# Binding a DUF6985 domain with a minibinder

A tryptophan on a loop is the most distinctive residue of this site on a DUF6985 domain-containing protein from Flavobacterium. Beside it, strands display a hydrophobic patch bordered by charged side chains. Every structure and every shift in binding described here was computed, not measured.

Target sequence: MGHKFWGKVNENWIGFLSDVKFKTPYLKKEEIEIYLGRDTSIPSEQEMDDYEKTFRSFLDNIEVVISEIKKETFTRYKNIYAKYYEDFHRSGEKPLNLDTEDKHFEYVQDILYIRILKRNTLKILIRYDLDTEHGIEIKMKNNKIIAIGGIAA

Starting design, a 68-residue minibinder: MKVYLELEGYDEKLVEKYLEKGKEFLLRFFKGNKKLEKRVERAFEGEAPGLLIKFSEDGSISFRFLDN

Backbone model:
């Protein structure tokens, strides 16, 4: 199936993969797979048009989006991981001294995929050096982060 | 295999068709964590602990290693 923006859209393990590759200068340089929807059926042309609007809005606001990712992942670090990494007695290693968003962001690695969903929603899965088991999964709606967590139970 | 699927709105046969790509995905996700890489390999080879992979209705994917 072809689409003017998404190119050839094919079945894959976790849904329908677009031909479009995404890169951002703000994270590790990898060509990022973009999945369209979550259903077992190929998206309709109208759904693909709607997903294009969602993705273009994300791109148009990419600097704000990255700023929000830096902020929210750093907040998560302080709440969950800092107890371990900043305390020699727990980690047995020198404190990482991650006291700014930018220092912490060095540990936020490559995006494995972006999933475009209905109602201006995206899911973004990111590898995270400080928690390789769980990573970071971000759910965005209308270019705002509405959920952040890890993917392992 | 000891790989189990919990699917919310996905066709099990279709997911199973591409399960080898699923293994590759998990190995990329766990890259650098040898313990978890090995656990993924063992589950796909039929060894305990098994691996439960959940495909959520909201488009999230999660997994859990089972206790035997």
């Amino acid at each position: 199936m072809g689409h003017k923006f998404w190119g050839k859209v094919n079945e894959n393990w976790i849904g329908f993969l677009s031909d479009v590759k995404f890169k951002t200068p703000y994270l590790k340089k990898e060509e990022i797979e973009i999945y369209l929807g979550r259903d077992t059926s190929i998206p309709s042309e109208q759904e693909m048009d709607d997903y294009e609007k969602t993705f273009r809005s994300f791109l148009d606001n990419i600097e704000v989006v990255i700023s929000e990712i830096k902020k929210e992942t750093f907040t998560r670090y302080k709440n969950i991981y800092a107890k371990y990494y900043e305390d020699f007695h727990r980690s047995g290693e020198k404190p990482l001294n991650l006291d700014t968003e930018d220092k912490h962001f060095e540990y936020v690695q490559d995006i494995l995929y972006i999933r475009i969903l209905k109602r201006n929603t995206l899911k973004i899965l990111i590898r995270y050096d400080l928690d390789t088991e769980h990573g970071i999964e971000i759910k965005m709606k209308n270019n705002k982060i509405i959920a952040i967590g890890g993917i392992a139970a | 295999m000891k790989v189990y699927l919990e699917l919310e709105g996905y066709d099990e046969k279709l997911v199973e068709k591409y399960l080898e790509k699923g293994k590759e995905f998990l190995l990329r996700f766990f890259k650098g964590n040898k313990k978890l890489e090995k656990r993924v390999e063992r589950a796909f080879e039929g060894e305990a602990p098994g691996l439960l992979i959940k495909f959520s209705e909201d488009g999230s994917i999660s997994f859990r290693f089972l206790d035997n």

The binder's first helix initially lay against target Trp13 and the patch, while its third strand paired with the target's C-terminal residues.

## 1. Tyr10Trp + Leu52Asn

Swapping in Tyr10Trp + Leu52Asn was predicted to make a stronger binder. In a binder loop, Tyr10 had rested against target Arg38, and the larger indole reached target Ile14 as well. Position 52, in the second strand, made no lasting contact either way. Binder Phe63 also gained a backbone hydrogen bond to target Ile151. The wider ring may have helped, but neither change was isolated. Both were carried forward.

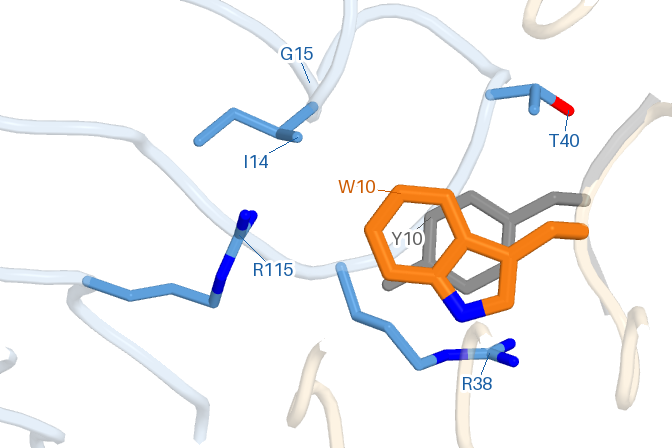
Tyr10Trp near target Ile14 and Arg38, with the old side chain gray, the new one orange and target residues blue. These views use one predicted model apiece and draw its polar contacts as dashes; the text counts only contacts that most of the models share.

## 2. Val15Asn + Ser60Gln + Phe63Trp

Scoring Val15Asn + Ser60Gln + Phe63Trp suggested much poorer binding, with no reliable bound structure. Binder Val15 had only grazed target Trp13. In the third strand, however, Ser60 had hydrogen-bonded to target Lys123 and Glu137, and Phe63 had paired its backbone with target Ile151 and Ala153. Larger side chains may have crowded that pairing.

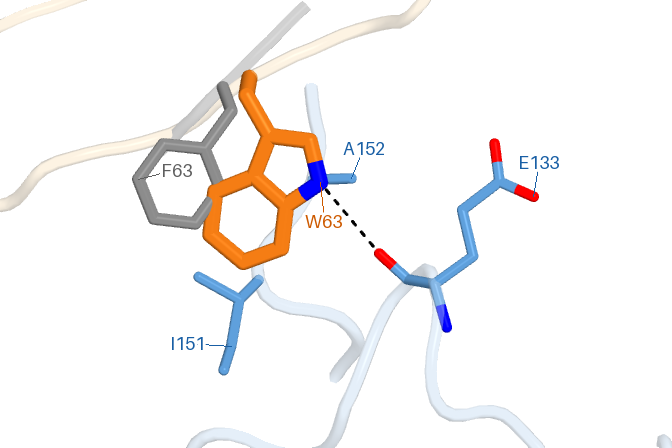
Phe63Trp beside target Glu133, Ile151 and Ala152.

## 3. Tyr18Leu + Arg64Met

Against the running best, Tyr18Leu + Arg64Met likely lost heavily on binding, and the variant could not be placed with confidence. Tyr18, on the first helix, had hydrogen-bonded to target Glu11 and leaned on target Asn12 and Trp13. Leucine offers neither hydroxyl nor ring. Binder Arg64, against target Ala153, lost its charge too, so either change could have been responsible.

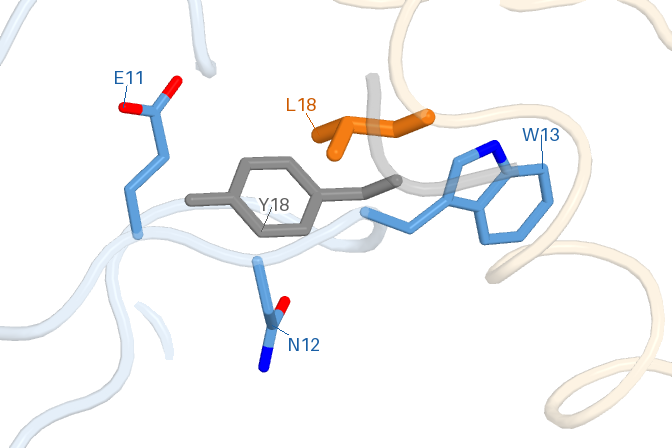
Tyr18Leu beside target Glu11, Asn12 and Trp13.

## 4. Ile61Leu + Ser62Ala

Introducing Ile61Leu + Ser62Ala left a weaker predicted binder. These third-strand residues had contacted target Ile14 and Ile151 respectively, whereas their replacements only brushed Ile151. The binder shifted, gaining contacts with target Trp13 and Thr40 but losing those of its Trp10. The strand's side-chain shapes apparently helped seat the whole binder.

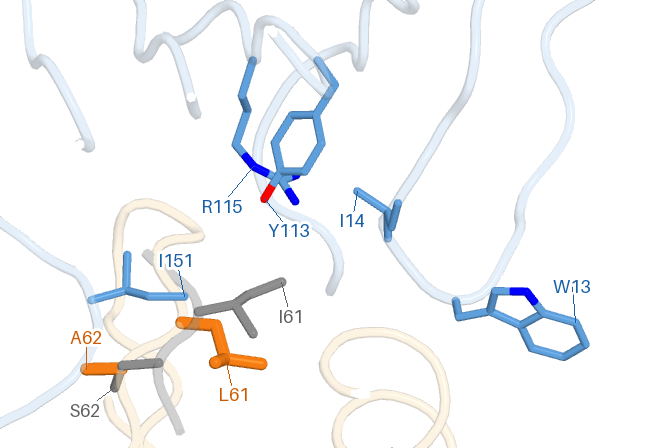
Ile61Leu + Ser62Ala near target Trp13, Ile14 and Ile151.

## 5. Leu36Tyr

Evaluating Leu36Tyr suggested essentially unchanged binding. On the second helix, tyrosine preserved leucine's packing against target Glu133 and added a hydrogen bond to it. Binder Phe29 meanwhile lost contact with target Leu125, perhaps cancelling the benefit. The change was not adopted.

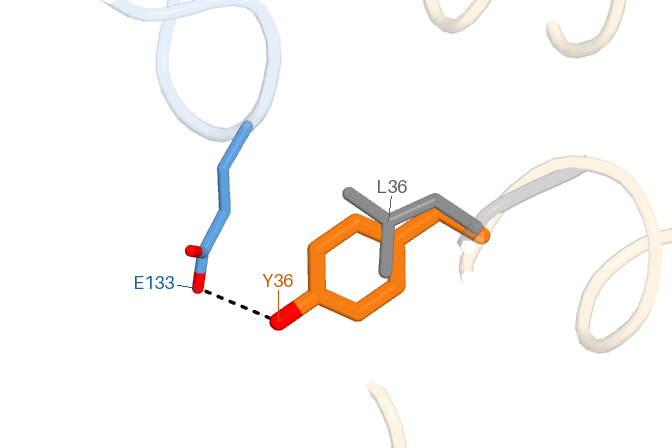
Leu36Tyr beside target Glu133.

## 6. Arg64Lys

Against the running best, Arg64Lys likely tied on binding. Both long, positive side chains lay against target Ala153 from the third strand, suggesting that the guanidinium group was dispensable in this design. Arginine stayed.

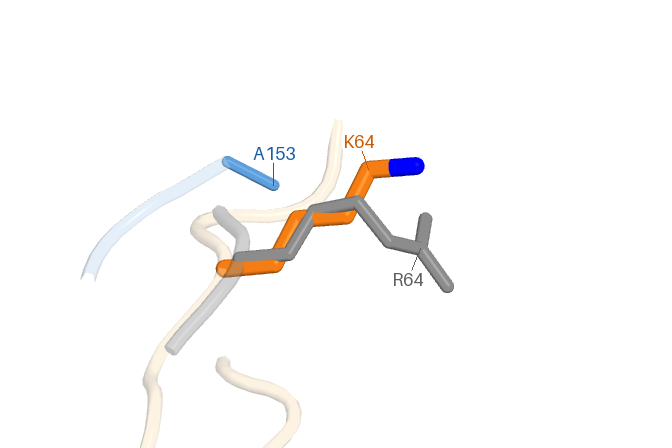
Arg64Lys beside target Ala153.

## 7. Phe25Leu

Swapping in Phe25Leu produced a far weaker binder in the prediction, with no dependable binding position. From the first helix, Phe25 had spanned target Trp13, Leu112, Tyr113 and Leu125. Leucine is also hydrophobic, so the result pointed to a need for the ring's size and flat shape. As a lone change, it gave unusually direct evidence about this position.

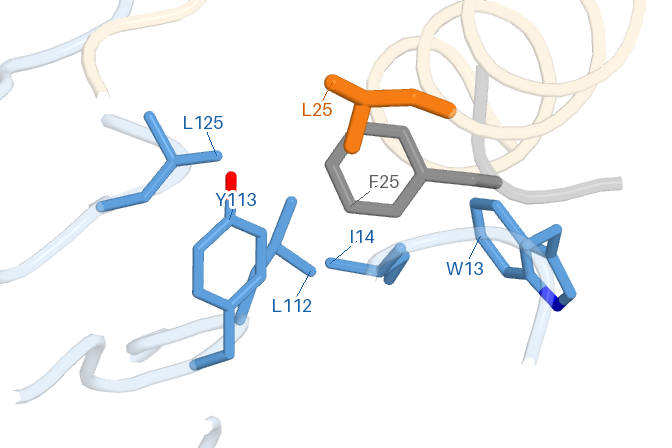
Phe25Leu among target Trp13, Leu112, Tyr113 and Leu125.

## 8. Phe29Arg + Leu36Ile + Phe55Ile

Scoring Phe29Arg + Leu36Ile + Phe55Ile suggested a large loss of binding, and no convincing complex emerged. Phe29, on the first helix, had covered target Leu112, Leu125, Gly135 and Ile151, a nonpolar surface ill suited to a charge. Binder Leu36 had touched target Glu133, and binder Phe55 target Trp13, so all three changes were plausible contributors.

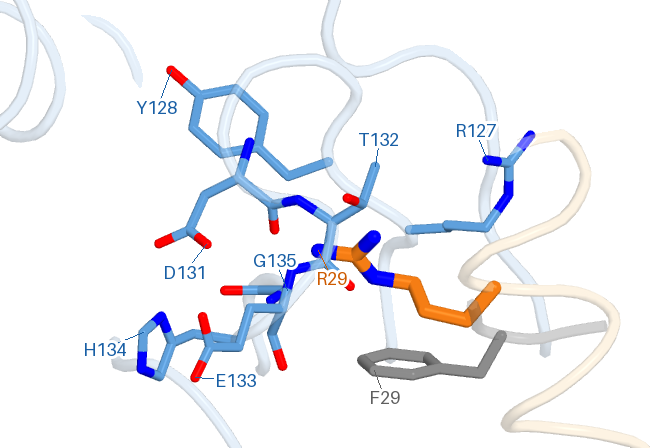
Phe29Arg, overlaid on the earlier design's pose, near target Arg127, Glu133 and Gly135.

## 9. Gly46Asp

Against the running best, Gly46Asp likely won on binding. Neither residue at this loop position held any contact with the target. Elsewhere, binder Lys21 gained a salt bridge to target Glu11 and a hydrogen bond to the backbone of target Asn12, and binder Tyr18 reached target Thr40. Binder Gly9, Trp10 and Leu14 lost contacts. The effect seemed indirect, and the contacts did not reveal its cause. Asp46 joined the running best.

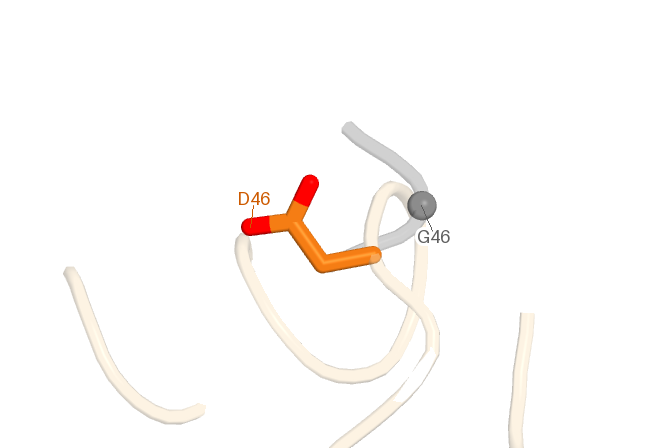
Gly46Asp, with no target residue near enough to draw.

## 10. Leu36Tyr

Putting Leu36Tyr into the Asp46 design was predicted to weaken binding. Tyrosine again hydrogen-bonded to target Glu133, and the binder's loop around Trp10 gained contacts, but the Tyr18 and Lys21 contacts that had arrived with Asp46 disappeared. That trade may explain why a previously neutral change now carried a cost. It was set aside.

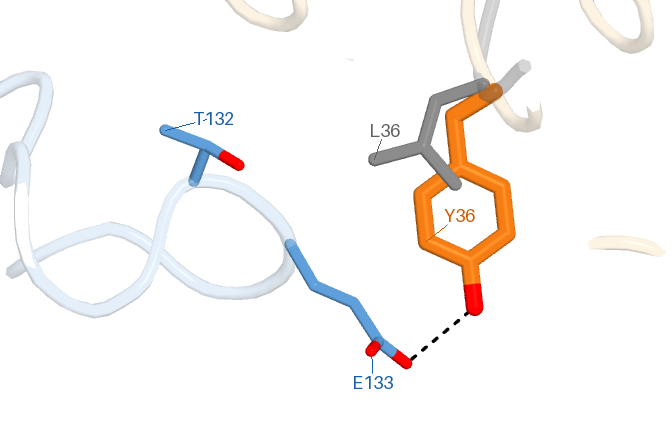
Leu36Tyr beside target Thr132 and Glu133.

## 11. Leu36Tyr + Arg64Lys

Assessing Leu36Tyr + Arg64Lys suggested far poorer binding. Binder Tyr36 still bonded to target Glu133, and binder Lys64 still met target Ala153. The same Tyr18 and Lys21 contacts vanished as with tyrosine alone, leaving the larger drop unexplained. Two changes tolerated separately in an earlier design did not combine safely in this one.

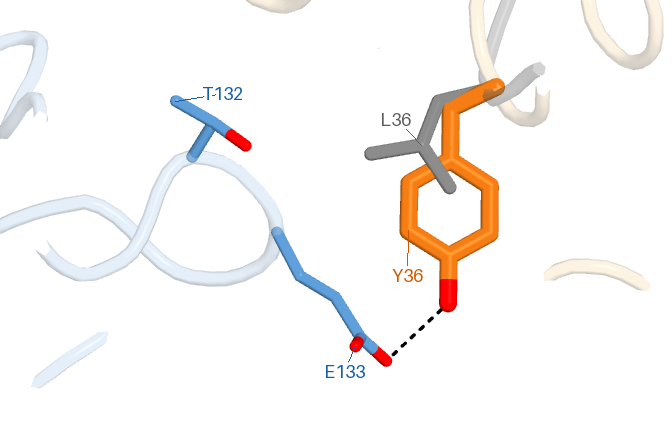
Leu36Tyr in the paired variant, beside target Thr132 and Glu133.

## 12. Trp10Arg + Val15Lys + Leu36Tyr

Against the running best, Trp10Arg + Val15Lys + Leu36Tyr likely came out ahead on binding. Binder Trp10 had by then only skimmed target Thr40. Arginine packed against it and formed a salt bridge with target Asp39, matching that loop's acidic side chain. Position 15 on the first helix made no steady contact, and Tyr36 made its usual bond to target Glu133.

Binder Glu57 also gained a salt bridge to target Arg38, although binder Lys21 lost its own to target Glu11. The new charge pairs offered a reasonable explanation, but no single change could be credited. All three were carried forward.

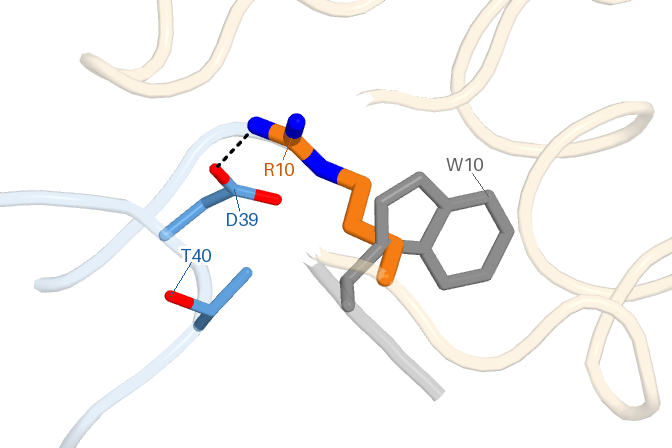
Trp10Arg beside target Asp39 and Thr40.

## 13. Phe30Asp + Arg64Tyr

Swapping in Phe30Asp + Arg64Tyr left a much weaker predicted binder with no well-defined placement. Phe30, on the first helix, had rested against target Glu133, so aspartate probably replaced packing with repulsion between like charges. Exchanging binder Arg64 for a bulky ring beside target Ala153 may have added to the loss.

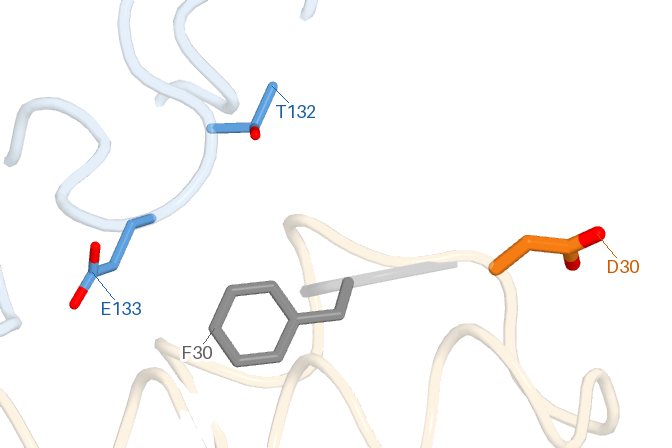
Phe30Asp, overlaid on the earlier design's pose, beside target Thr132 and Glu133.

## 14. Ser60Ala + Ile61Met + Ser62Asp

Scoring Ser60Ala + Ile61Met + Ser62Asp suggested sharply reduced binding, without a trustworthy complex. Alanine removed the hydroxyl that had bonded to target Lys123 and Glu137, and aspartate put a charge where binder Ser62 had met target Ile151. Binder Ile61 had only lightly touched the target. As with Gln60 earlier, losing serine's close polar fit was a possible cause, though never isolated.

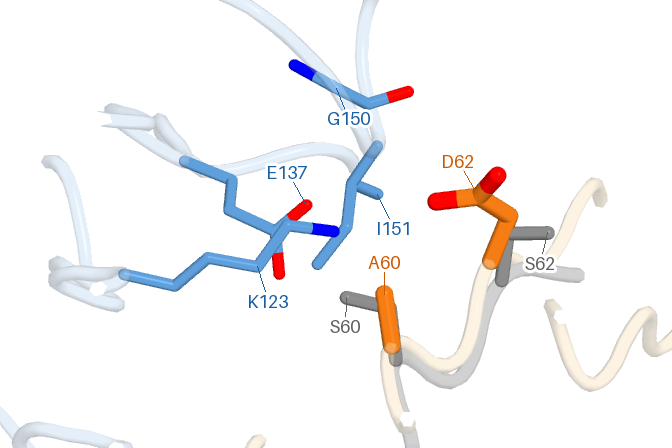
Ser60Ala and Ser62Asp near target Lys123, Glu137 and Ile151.

## 15. Lys21Met + Phe30Glu + Tyr36Lys

Against the running best, Lys21Met + Phe30Glu + Tyr36Lys likely lost by a wide margin, and its binding position was uncertain. Methionine could not reproduce binder Lys21's hydrogen bond to the backbone of target Trp13. Both binder rings against target Glu133 were removed as well, and any attraction from Lys36 apparently failed to offset the combined losses.

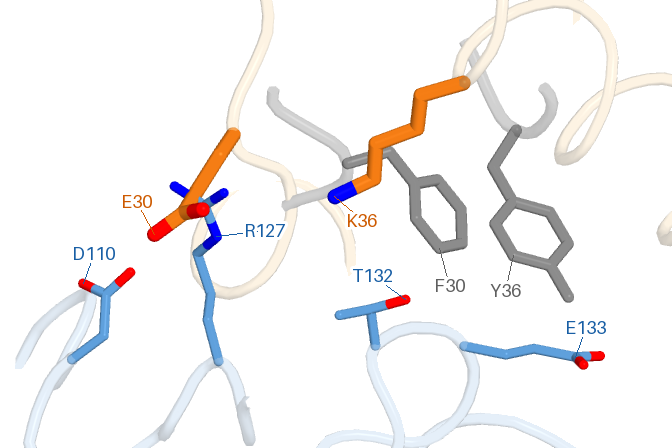
Phe30Glu and Tyr36Lys, overlaid on the earlier design's pose, near target Arg127, Thr132 and Glu133.

## 16. Glu24Phe + Phe29Ser + Phe30Pro

Introducing Glu24Phe + Phe29Ser + Phe30Pro was predicted to weaken binding greatly, leaving no credible bound arrangement. All three sat on the first helix. Serine was probably too small to replace Phe29 over target Leu112, Leu125 and Ile151, while proline removed the ring against target Glu133 and may have distorted the helix. A new ring where Glu24 had touched target Trp13 did not rescue the variant.

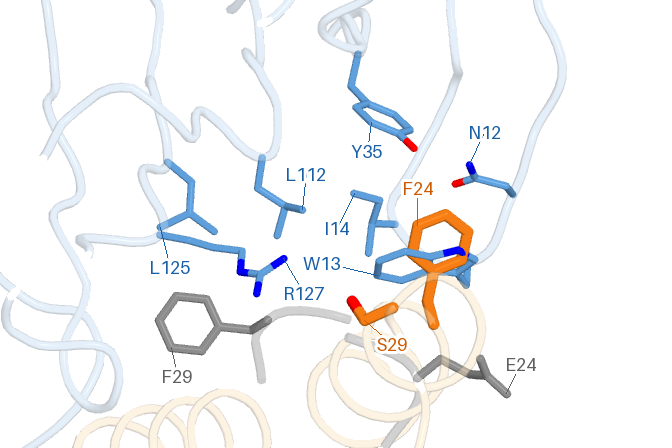
Phe29Ser and Glu24Phe, overlaid on the earlier design's pose, near target Trp13, Leu112 and Leu125.

## The resulting design

Variant 12 was the overall best, with a confidently modelled interface and far better predicted binding than the start. It carried Tyr10Arg + Val15Lys + Leu36Tyr + Gly46Asp + Leu52Asn.

Final sequence: MKVYLELEGRDEKLKEKYLEKGKEFLLRFFKGNKKYEKRVERAFEDEAPGLNIKFSEDGSISFRFLDN

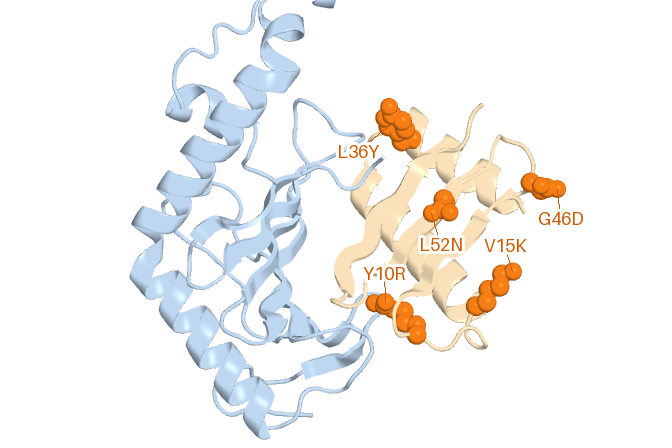
The whole final complex, with the target pale blue, the binder pale orange and side chains differing from the start as orange spheres.

## What the predictions favor

The predictions favor aromatic rings at binder positions 25 and 29, covering target Trp13, Leu112, Tyr113, Leu125 and Ile151, and another at 30 against target Glu133. Only Phe25 was tested alone. They also favor an intact third strand, with small, polar Ser60 bonding to target Lys123 and Glu137, and Phe63 pairing with the backbone of target Ile151 and Ala153.

Around this core, the best design matched charges: binder Arg10 with target Asp39, Arg28 with target Glu33, Glu57 with target Arg38, and Asp58 with target Lys123. The predictions argue against shrinking or charging the central rings, placing acids beside target Glu133, or reworking the paired strand. They also caution against judging a change by one new hydrogen bond, since Tyr36 made the same bond in variants with very different outcomes.